# Mutating a helical minibinder against an Actinomadura subtilisin inhibitor domain-containing protein

Target, a subtilisin inhibitor domain-containing protein from Actinomadura (possibly one domain of it): MHMSRARLGWAAVLAGMAVLAQAAPAQAAPGRAGGPSGAYLLMVAPEHGPVTAVNLWCRPDGGTHPAPSRACDQLESVDGEVGRIGVQQGACTLEYAPVRVSADGRWRGRARHFAQTYPNRCAAMRRTGGVLFR

Starting minibinder, 93 residues: MTAREMIEDMLDVAAEEGFEKTAKELRKRVKKISDKQAEQFVAQNALAFMVFGVKANSDDDDEDLRQRLRELLQLEQKQLLQFLEKAEADNNQ

In silico complex, binder last:
Amino acid sequence: MHMSRARLGWAAVLAGMAVLAQAAPAQAAPGRAGGPSGAYLLMVAPEHGPVTAVNLWCRPDGGTHPAPSRACDQLESVDGEVGRIGVQQGACTLEYAPVRVSADGRWRGRARHFAQTYPNRCAAMRRTGGVLFR
Amino acid sequence: MTAREMIEDMLDVAAEEGFEKTAKELRKRVKKISDKQAEQFVAQNALAFMVFGVKANSDDDDEDLRQRLRELLQLEQKQLLQFLEKAEADNNQ
């Protein structure tokens, strides 16, 4: 087996990024001890069209998500497990335009991963609580 | 591993995963930005690079994993293109 130099470099990078949760001072956001409780890359990948993504930071809430406090409130109620967020009630069209959504990140030091394909964007939003993948 | 090396490795993987034309063009343009600009890009996209590092170095040869990686690479290349346009405009002022 040949371990590429890229794999060795990434092992060091990933180890360093894990240390970010331990309040390394040079990259710390201003504020509270311990850094954020959660950090997620949230992706929306339609079958036809561009992939989009936002960053979400939780406690303190922030990132590029359009409504970080509401998203983080939903995640708090389920200990960061996206699949446990309650379904938002309401009807969707029956248009078939599949979209995959995913969340990759950490919540209180634990890895979190969620990915699901839905029959359309409306279903993807409502079945994940109506906020996270807006 | 430097920020520039992280970007270049992402583009090398993108070329392997079917984005050869776009990745090659972006790689040429990355050579023209400063190390500080490369650091700014990685910092702005740190979560995406973390996810890339995990997925690209997985020993799992699952087609679902490869499709997830392609989605991430498409996103990262789009973000890099937008960053490069801004950085190149700044360098020309």

The site had two parts. One was a largely hydrophobic helical stretch of the target carrying Arg7, Trp10, Val13, Leu14 and Met17. Binder Met1, Met6, Phe49 and Phe52 gathered around target Trp10, and binder Asp9 formed a hydrogen bond with it.

The other part was a surface of β-strands. From binder helix 3, Leu47 lay against target Ala39, Asn55 and Trp57. From helix 4, Glu71 formed a salt bridge with target Arg100, Leu72 rested on target Met43, and Leu75 covered target Thr52 and Ala53.

All structures and outcomes here are computed predictions, and real binding may differ. Each trial was made from, and compared with, the best design so far, called the reference.

## Trial 1: G53Y and E71L

With G53Y and E71L, the binder was predicted to bind far more weakly than the starting design. Gly53 in helix 3 had grazed target Trp10 and Leu14, while Glu71 had met target Ala45, Val51 and Arg100. The variant could not be placed reliably. Tyrosine may have crowded the target helix, and leucine could not form a salt bridge, but the two effects were not separated.

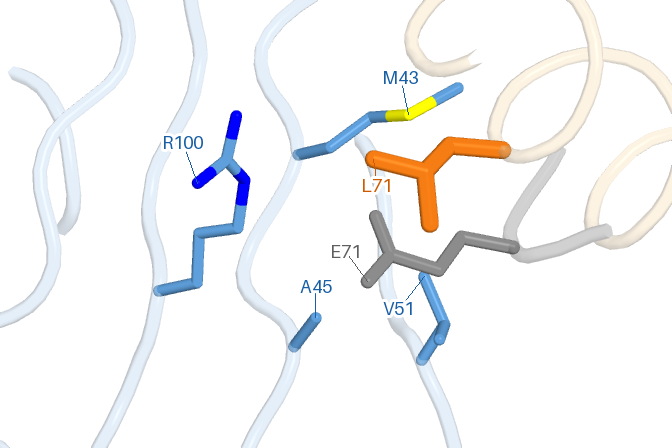
E71L near target Met43, Ala45, Val51 and Arg100, with the old side chain gray, the new one orange and target residues blue. Throughout, dashed lines are the polar contacts of just the one model drawn; the text follows the consensus of the predictions, so the two can differ.

## Trial 2: F52Y and L75F

Predicted affinity decreased sharply when F52Y was combined with L75F. The first mutation added a hydroxyl to a helix 3 ring beside target Trp10, and the second enlarged the side chain over target Thr52 and Ala53. No dependable complex emerged, and either change could have been responsible.

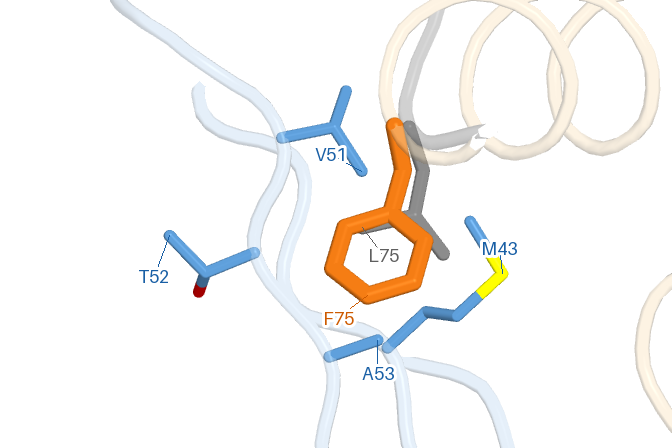
L75F laid onto the earlier design's pose, with target Met43, Val51, Thr52 and Ala53.

## Trial 3: M6Q

M6Q was predicted to weaken binding greatly, so the starting design remained the reference. Met6 in helix 1 had lain against target Trp10 and Val13, whereas the variant's position was uncertain. Glutamine is about as long as methionine, but its amide is costly to remove from water, which probably made it a poor partner for these nonpolar groups.

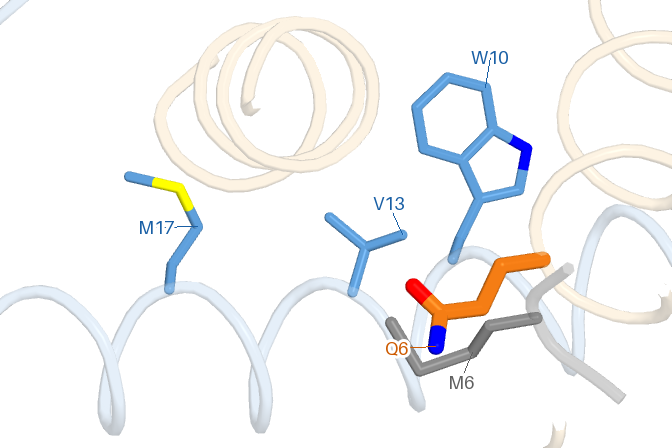
M6Q with target Trp10, Val13 and Met17.

## Trial 4: A46Q and K78R

The variant carrying A46Q and K78R was predicted to bind more tightly and became the reference. In helix 3, Ala46 had brushed target Met17, and Gln46 made no lasting contact. In helix 4, Lys78 had only just reached target Val51, whereas Arg78 donated a hydrogen bond to its backbone. Arginine's long reach and guanidinium group suit an exposed carbonyl, making this the likelier source of the gain, although neither mutation was tried alone.

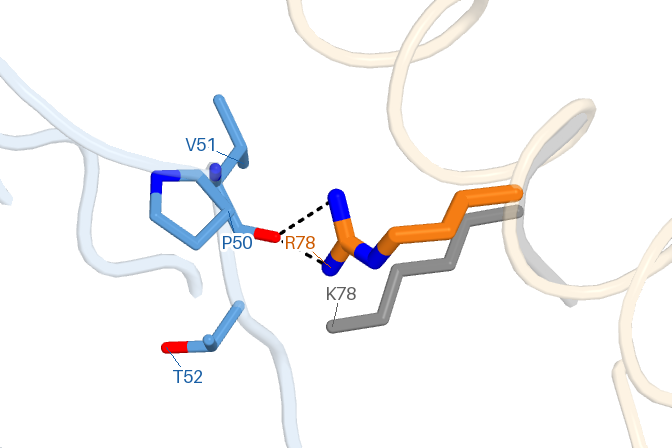
K78R beside target Pro50, Val51 and Thr52.

## Trial 5: L47I

L47I caused a large decrease in predicted affinity. Leu47 had rested on target Asn55 and Trp57, and its isomer gave no trustworthy binding arrangement. Isoleucine branches closer to the backbone, so it may have fitted this surface poorly despite having the same volume.

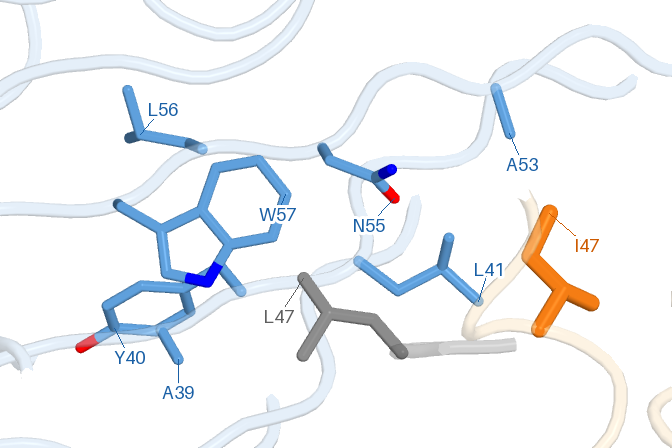
L47I laid onto the earlier design's pose, near target Ala39, Leu41, Asn55 and Trp57.

## Trial 6: L47M and E85K

Together, L47M and E85K were predicted to weaken binding. Met47 kept the contacts with target Asn55 and Trp57 and added Ala39 and Tyr40, while binder Gln46 reached target Met17. Position 85 in helix 4 made no persistent contact with either charge. These contacts did not explain the loss: touching more of the target did not ensure a better design.

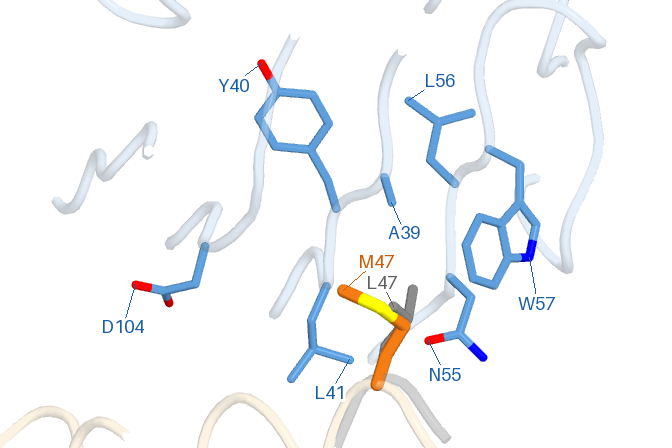
L47M among target Ala39, Tyr40, Asn55 and Trp57.

## Trial 7: F52Y

With F52Y alone, the binder was predicted to bind much more weakly. Phe52 had leaned on target Trp10, and the tyrosine variant had no well-defined placement. The hydroxyl may have lacked room or a hydrogen-bonding partner. This mutation could therefore have been enough to account for trial 2.

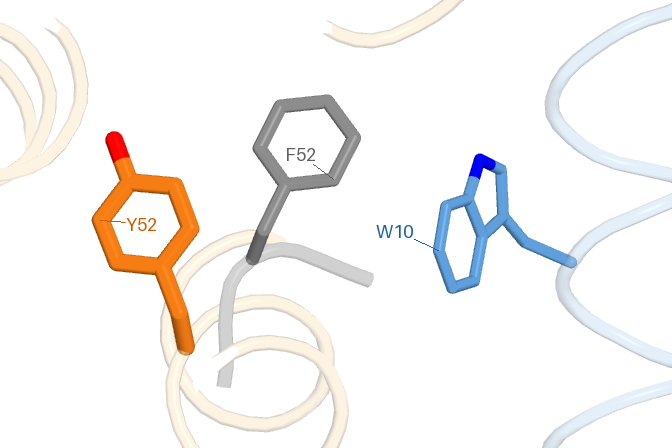
F52Y laid onto the earlier design's pose, next to target Trp10.

## Trial 8: A48F

Predicted affinity decreased with A48F. Ala48 in helix 3 had made only glancing contact with target Leu41, and the much larger phenylalanine did no more. The ring apparently added bulk without burying useful target surface.

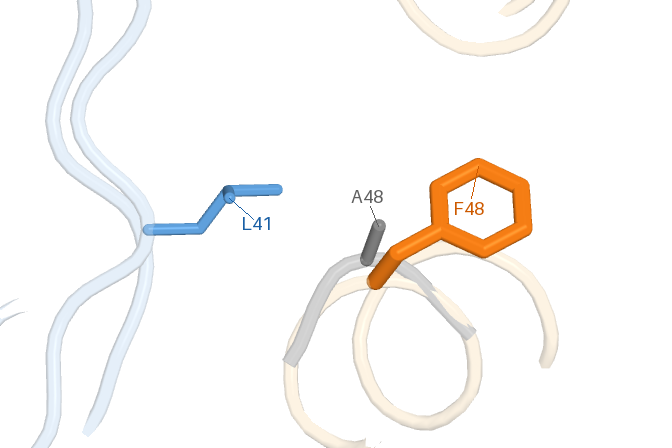
A48F beside target Leu41.

## Trial 9: R78P

R78P was predicted to weaken binding severely. It removed the side chain that had hydrogen-bonded to the backbone of target Val51, and the complex became uncertain. Proline also lacks the backbone NH needed within a helix, so distortion of helix 4 may have contributed.

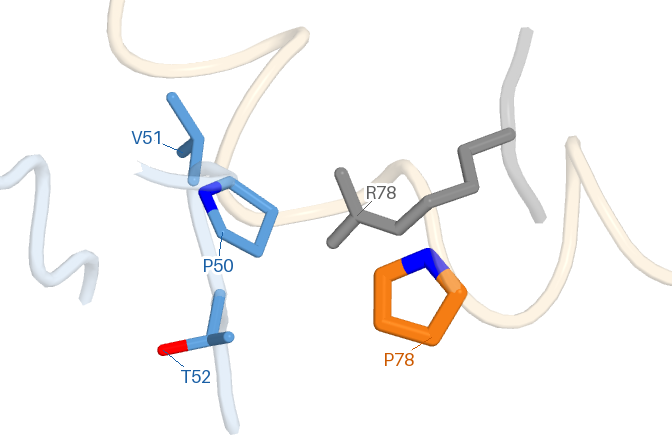
R78P laid onto the earlier design's pose, with target Pro50, Val51 and Thr52.

## Trial 10: M6Y and F49W

Combining M6Y with F49W greatly decreased predicted affinity. In the reference, Met6 sat against target Trp10, and Phe49 in helix 3 touched it lightly. No reliable arrangement was found for the variant. Two larger side chains may have overfilled the space around the indole, though their separate roles were unknown.

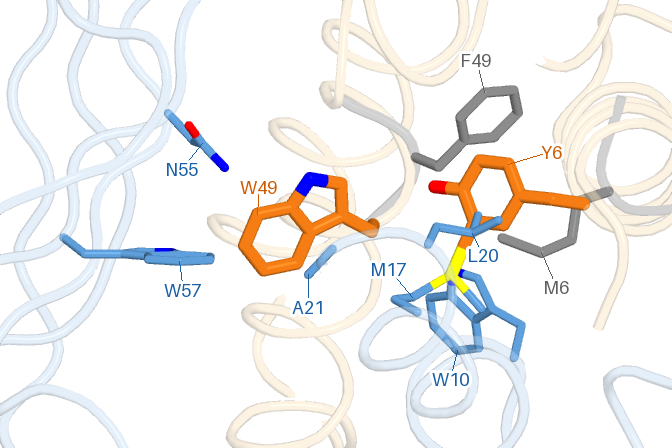
F49W and M6Y with target residues including Trp10, Met17 and Trp57.

## Trial 11: D9A

The D9A variant was predicted to bind far more weakly. Asp9 in helix 1 had hydrogen-bonded to target Trp10, whereas Ala9 held no stable contact. The binder shifted: its Met1 and Met6 left Trp10, and its Ala56 met the ring instead. A carboxylate can accept a directional bond from the indole NH, so Asp9 probably helped align the surrounding hydrophobic contacts.

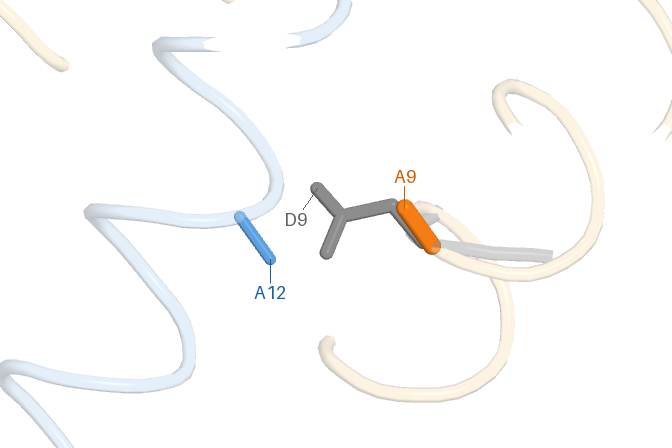
D9A with the old binder laid onto the new pose, near target Ala12.

## Trial 12: F49V

A steep decrease in predicted affinity followed F49V, leaving the trial 4 design as the reference. Phe49 had only skimmed target Trp10, yet the valine variant could not be positioned with confidence. So light a contact hardly explained the result. The ring may also have supported the binder's own fold, and valine is less favorable in helices.

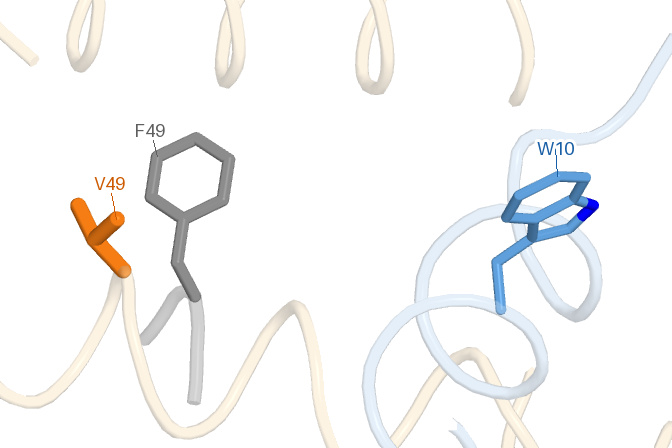
F49V next to target Trp10.

## Trial 13: L75F

On its own, L75F was predicted to strengthen binding, and it was carried forward. Phe75 lay on target Val51, Thr52 and Ala53, as Leu75 had, and binder Gln74 gained a hydrogen bond to the backbone of target Val51. The broad ring may have seated helix 4 better along this strand. The result also pointed to F52Y as the cause of the loss in trial 2, illustrating how one mutation can mask another.

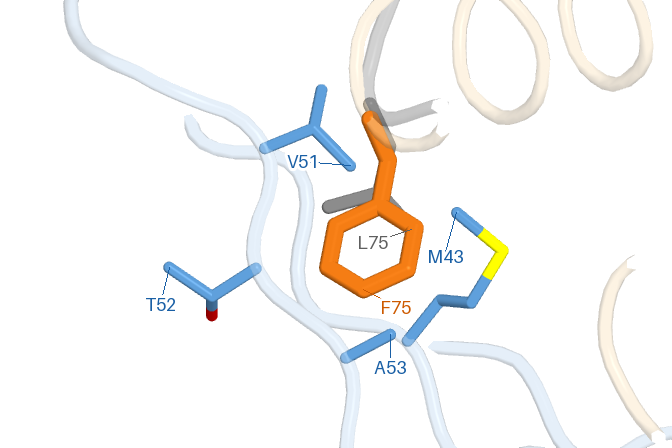
L75F with target Met43, Val51, Thr52 and Ala53.

## Trial 14: L47F and A48M

L47F with A48M was predicted to bind much more weakly than the new reference. Leu47 had contacted target Asn55 and Trp57, and Ala48 had lain at the edge of target Leu41. The variant yielded no credible complex. Enlarging these neighbors may have pushed helix 3 off the strands, but neither could be blamed alone.

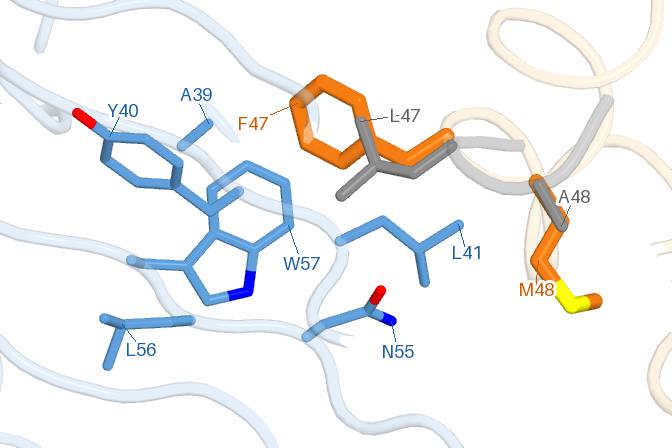
L47F and A48M near target Leu41, Asn55 and Trp57.

## Trial 15: R78Q

R78Q decreased predicted affinity. Arg78 had lain against target Pro50 and bonded to the backbone of target Val51, but the shorter glutamine scarcely reached either. Binder Gln74 also lost its backbone hydrogen bond, although Leu47 gained contact with target Ala39. This supported the inference that arginine helped secure helix 4 against the target loop.

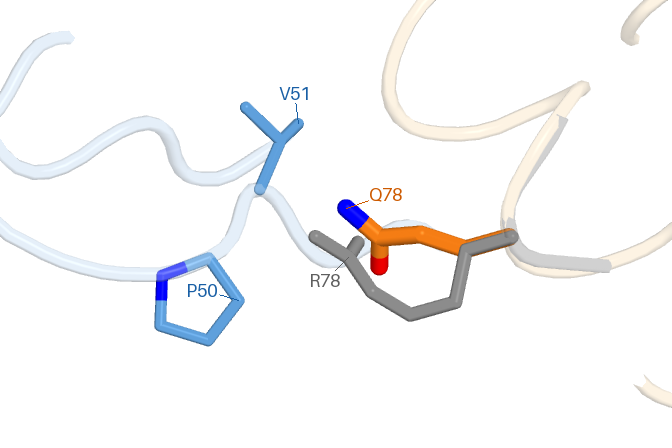
R78Q beside target Pro50 and Val51.

## Trial 16: L72W

L72W was predicted to weaken binding drastically. Leu72 had formed a hydrophobic contact with target Met43, and with tryptophan the binder's placement became unreliable. The rigid double ring was probably too large for the space between helix 4 and the strands.

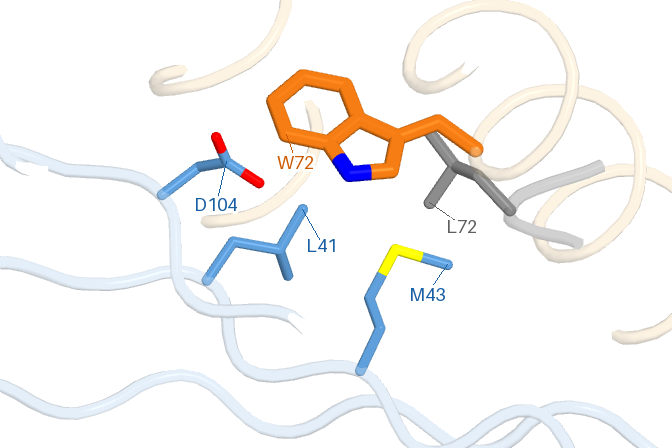
L72W with target Leu41, Met43 and Asp104.

## Trial 17: F49W and G53H

Predicted affinity fell far below that of the reference with F49W and G53H. Phe49 had been resting on target Trp10, with Gly53 just within reach of target Trp10 and Leu14. No convincing arrangement remained. Crowding would fit this result and those of trials 1 and 10, but neither F49W nor any replacement of Gly53 was tested singly.

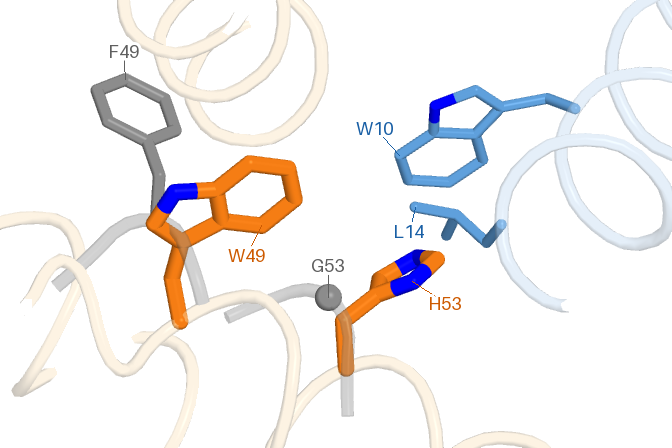
G53H and F49W beside target Trp10 and Leu14.

## Trial 18: E71D

E71D greatly increased predicted affinity and was kept. Asp71, shorter by one methylene group, preserved the contacts with target Ala45 and Val51 and the salt bridge to target Arg100. The main changes were nearby. Binder Gln67 came against Arg100, and binder Arg68, whose positive charge had been close to that of Arg100, now hydrogen-bonded to the backbones of target Val101 and Gln116. The shorter acid may have let these side chains rearrange, exchanging repulsion for favorable polar contacts.

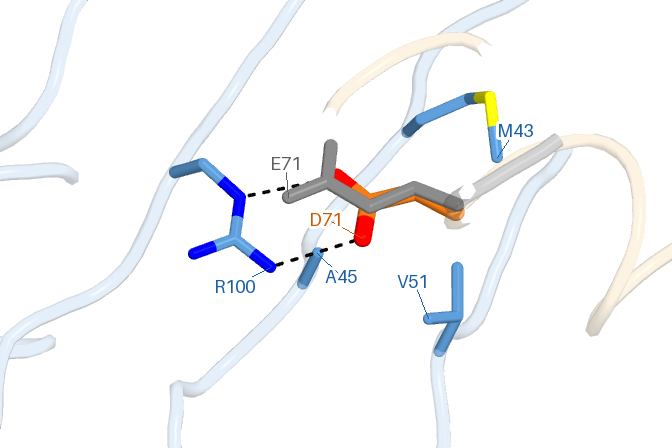
E71D with target Met43, Ala45, Val51 and Arg100.

## The design with A46Q, E71D, L75F and K78R

The trial 18 design was the best overall. Its interface was modelled with confidence, and it was predicted to bind far more tightly than the starting design.

Final sequence: MTAREMIEDMLDVAAEEGFEKTAKELRKRVKKISDKQAEQFVAQNQLAFMVFGVKANSDDDDEDLRQRLRDLLQFEQRQLLQFLEKAEADNNQ

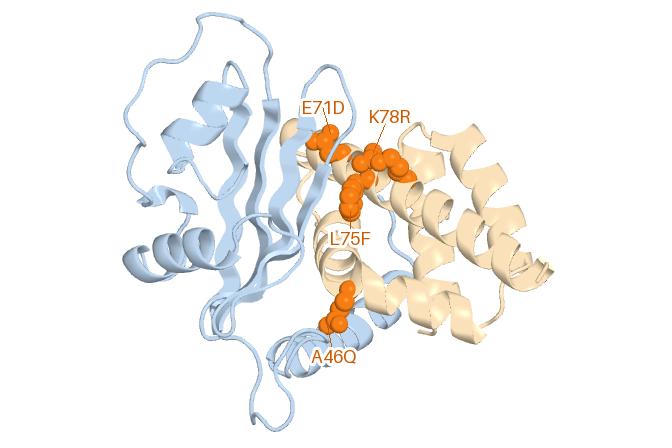
The whole final complex, with the target pale blue, the binder pale orange and side chains that differ from the start as orange spheres.

## What this target wants from a binder

Around target Trp10, the predictions favored a close-fitting nonpolar cluster, including binder Met6, Phe49 and Phe52, with Asp9 as a hydrogen-bond acceptor. Gly53 was retained too, although the evidence for it came only from paired mutations. On the strands, they favored leucine at binder position 47 against target Asn55 and Trp57, leucine at 72 against target Met43, and phenylalanine at 75 over target Thr52 and Ala53.

Among the polar contacts of helix 4, they favored a short acid at position 71 opposite target Arg100 and arginine at 78 reaching the backbone of target Val51. Binder Arg68 and Gln74 supplied further hydrogen bonds to the target backbone. Gln46 touched target Met17 in the final complex, but its own contribution was never isolated.

The predictions argued against added polarity at binder positions 6 and 52, loss of the acceptor at 9, β-branched residues at 47 and 49, large rings at 48 and 72, and proline or glutamine at 78.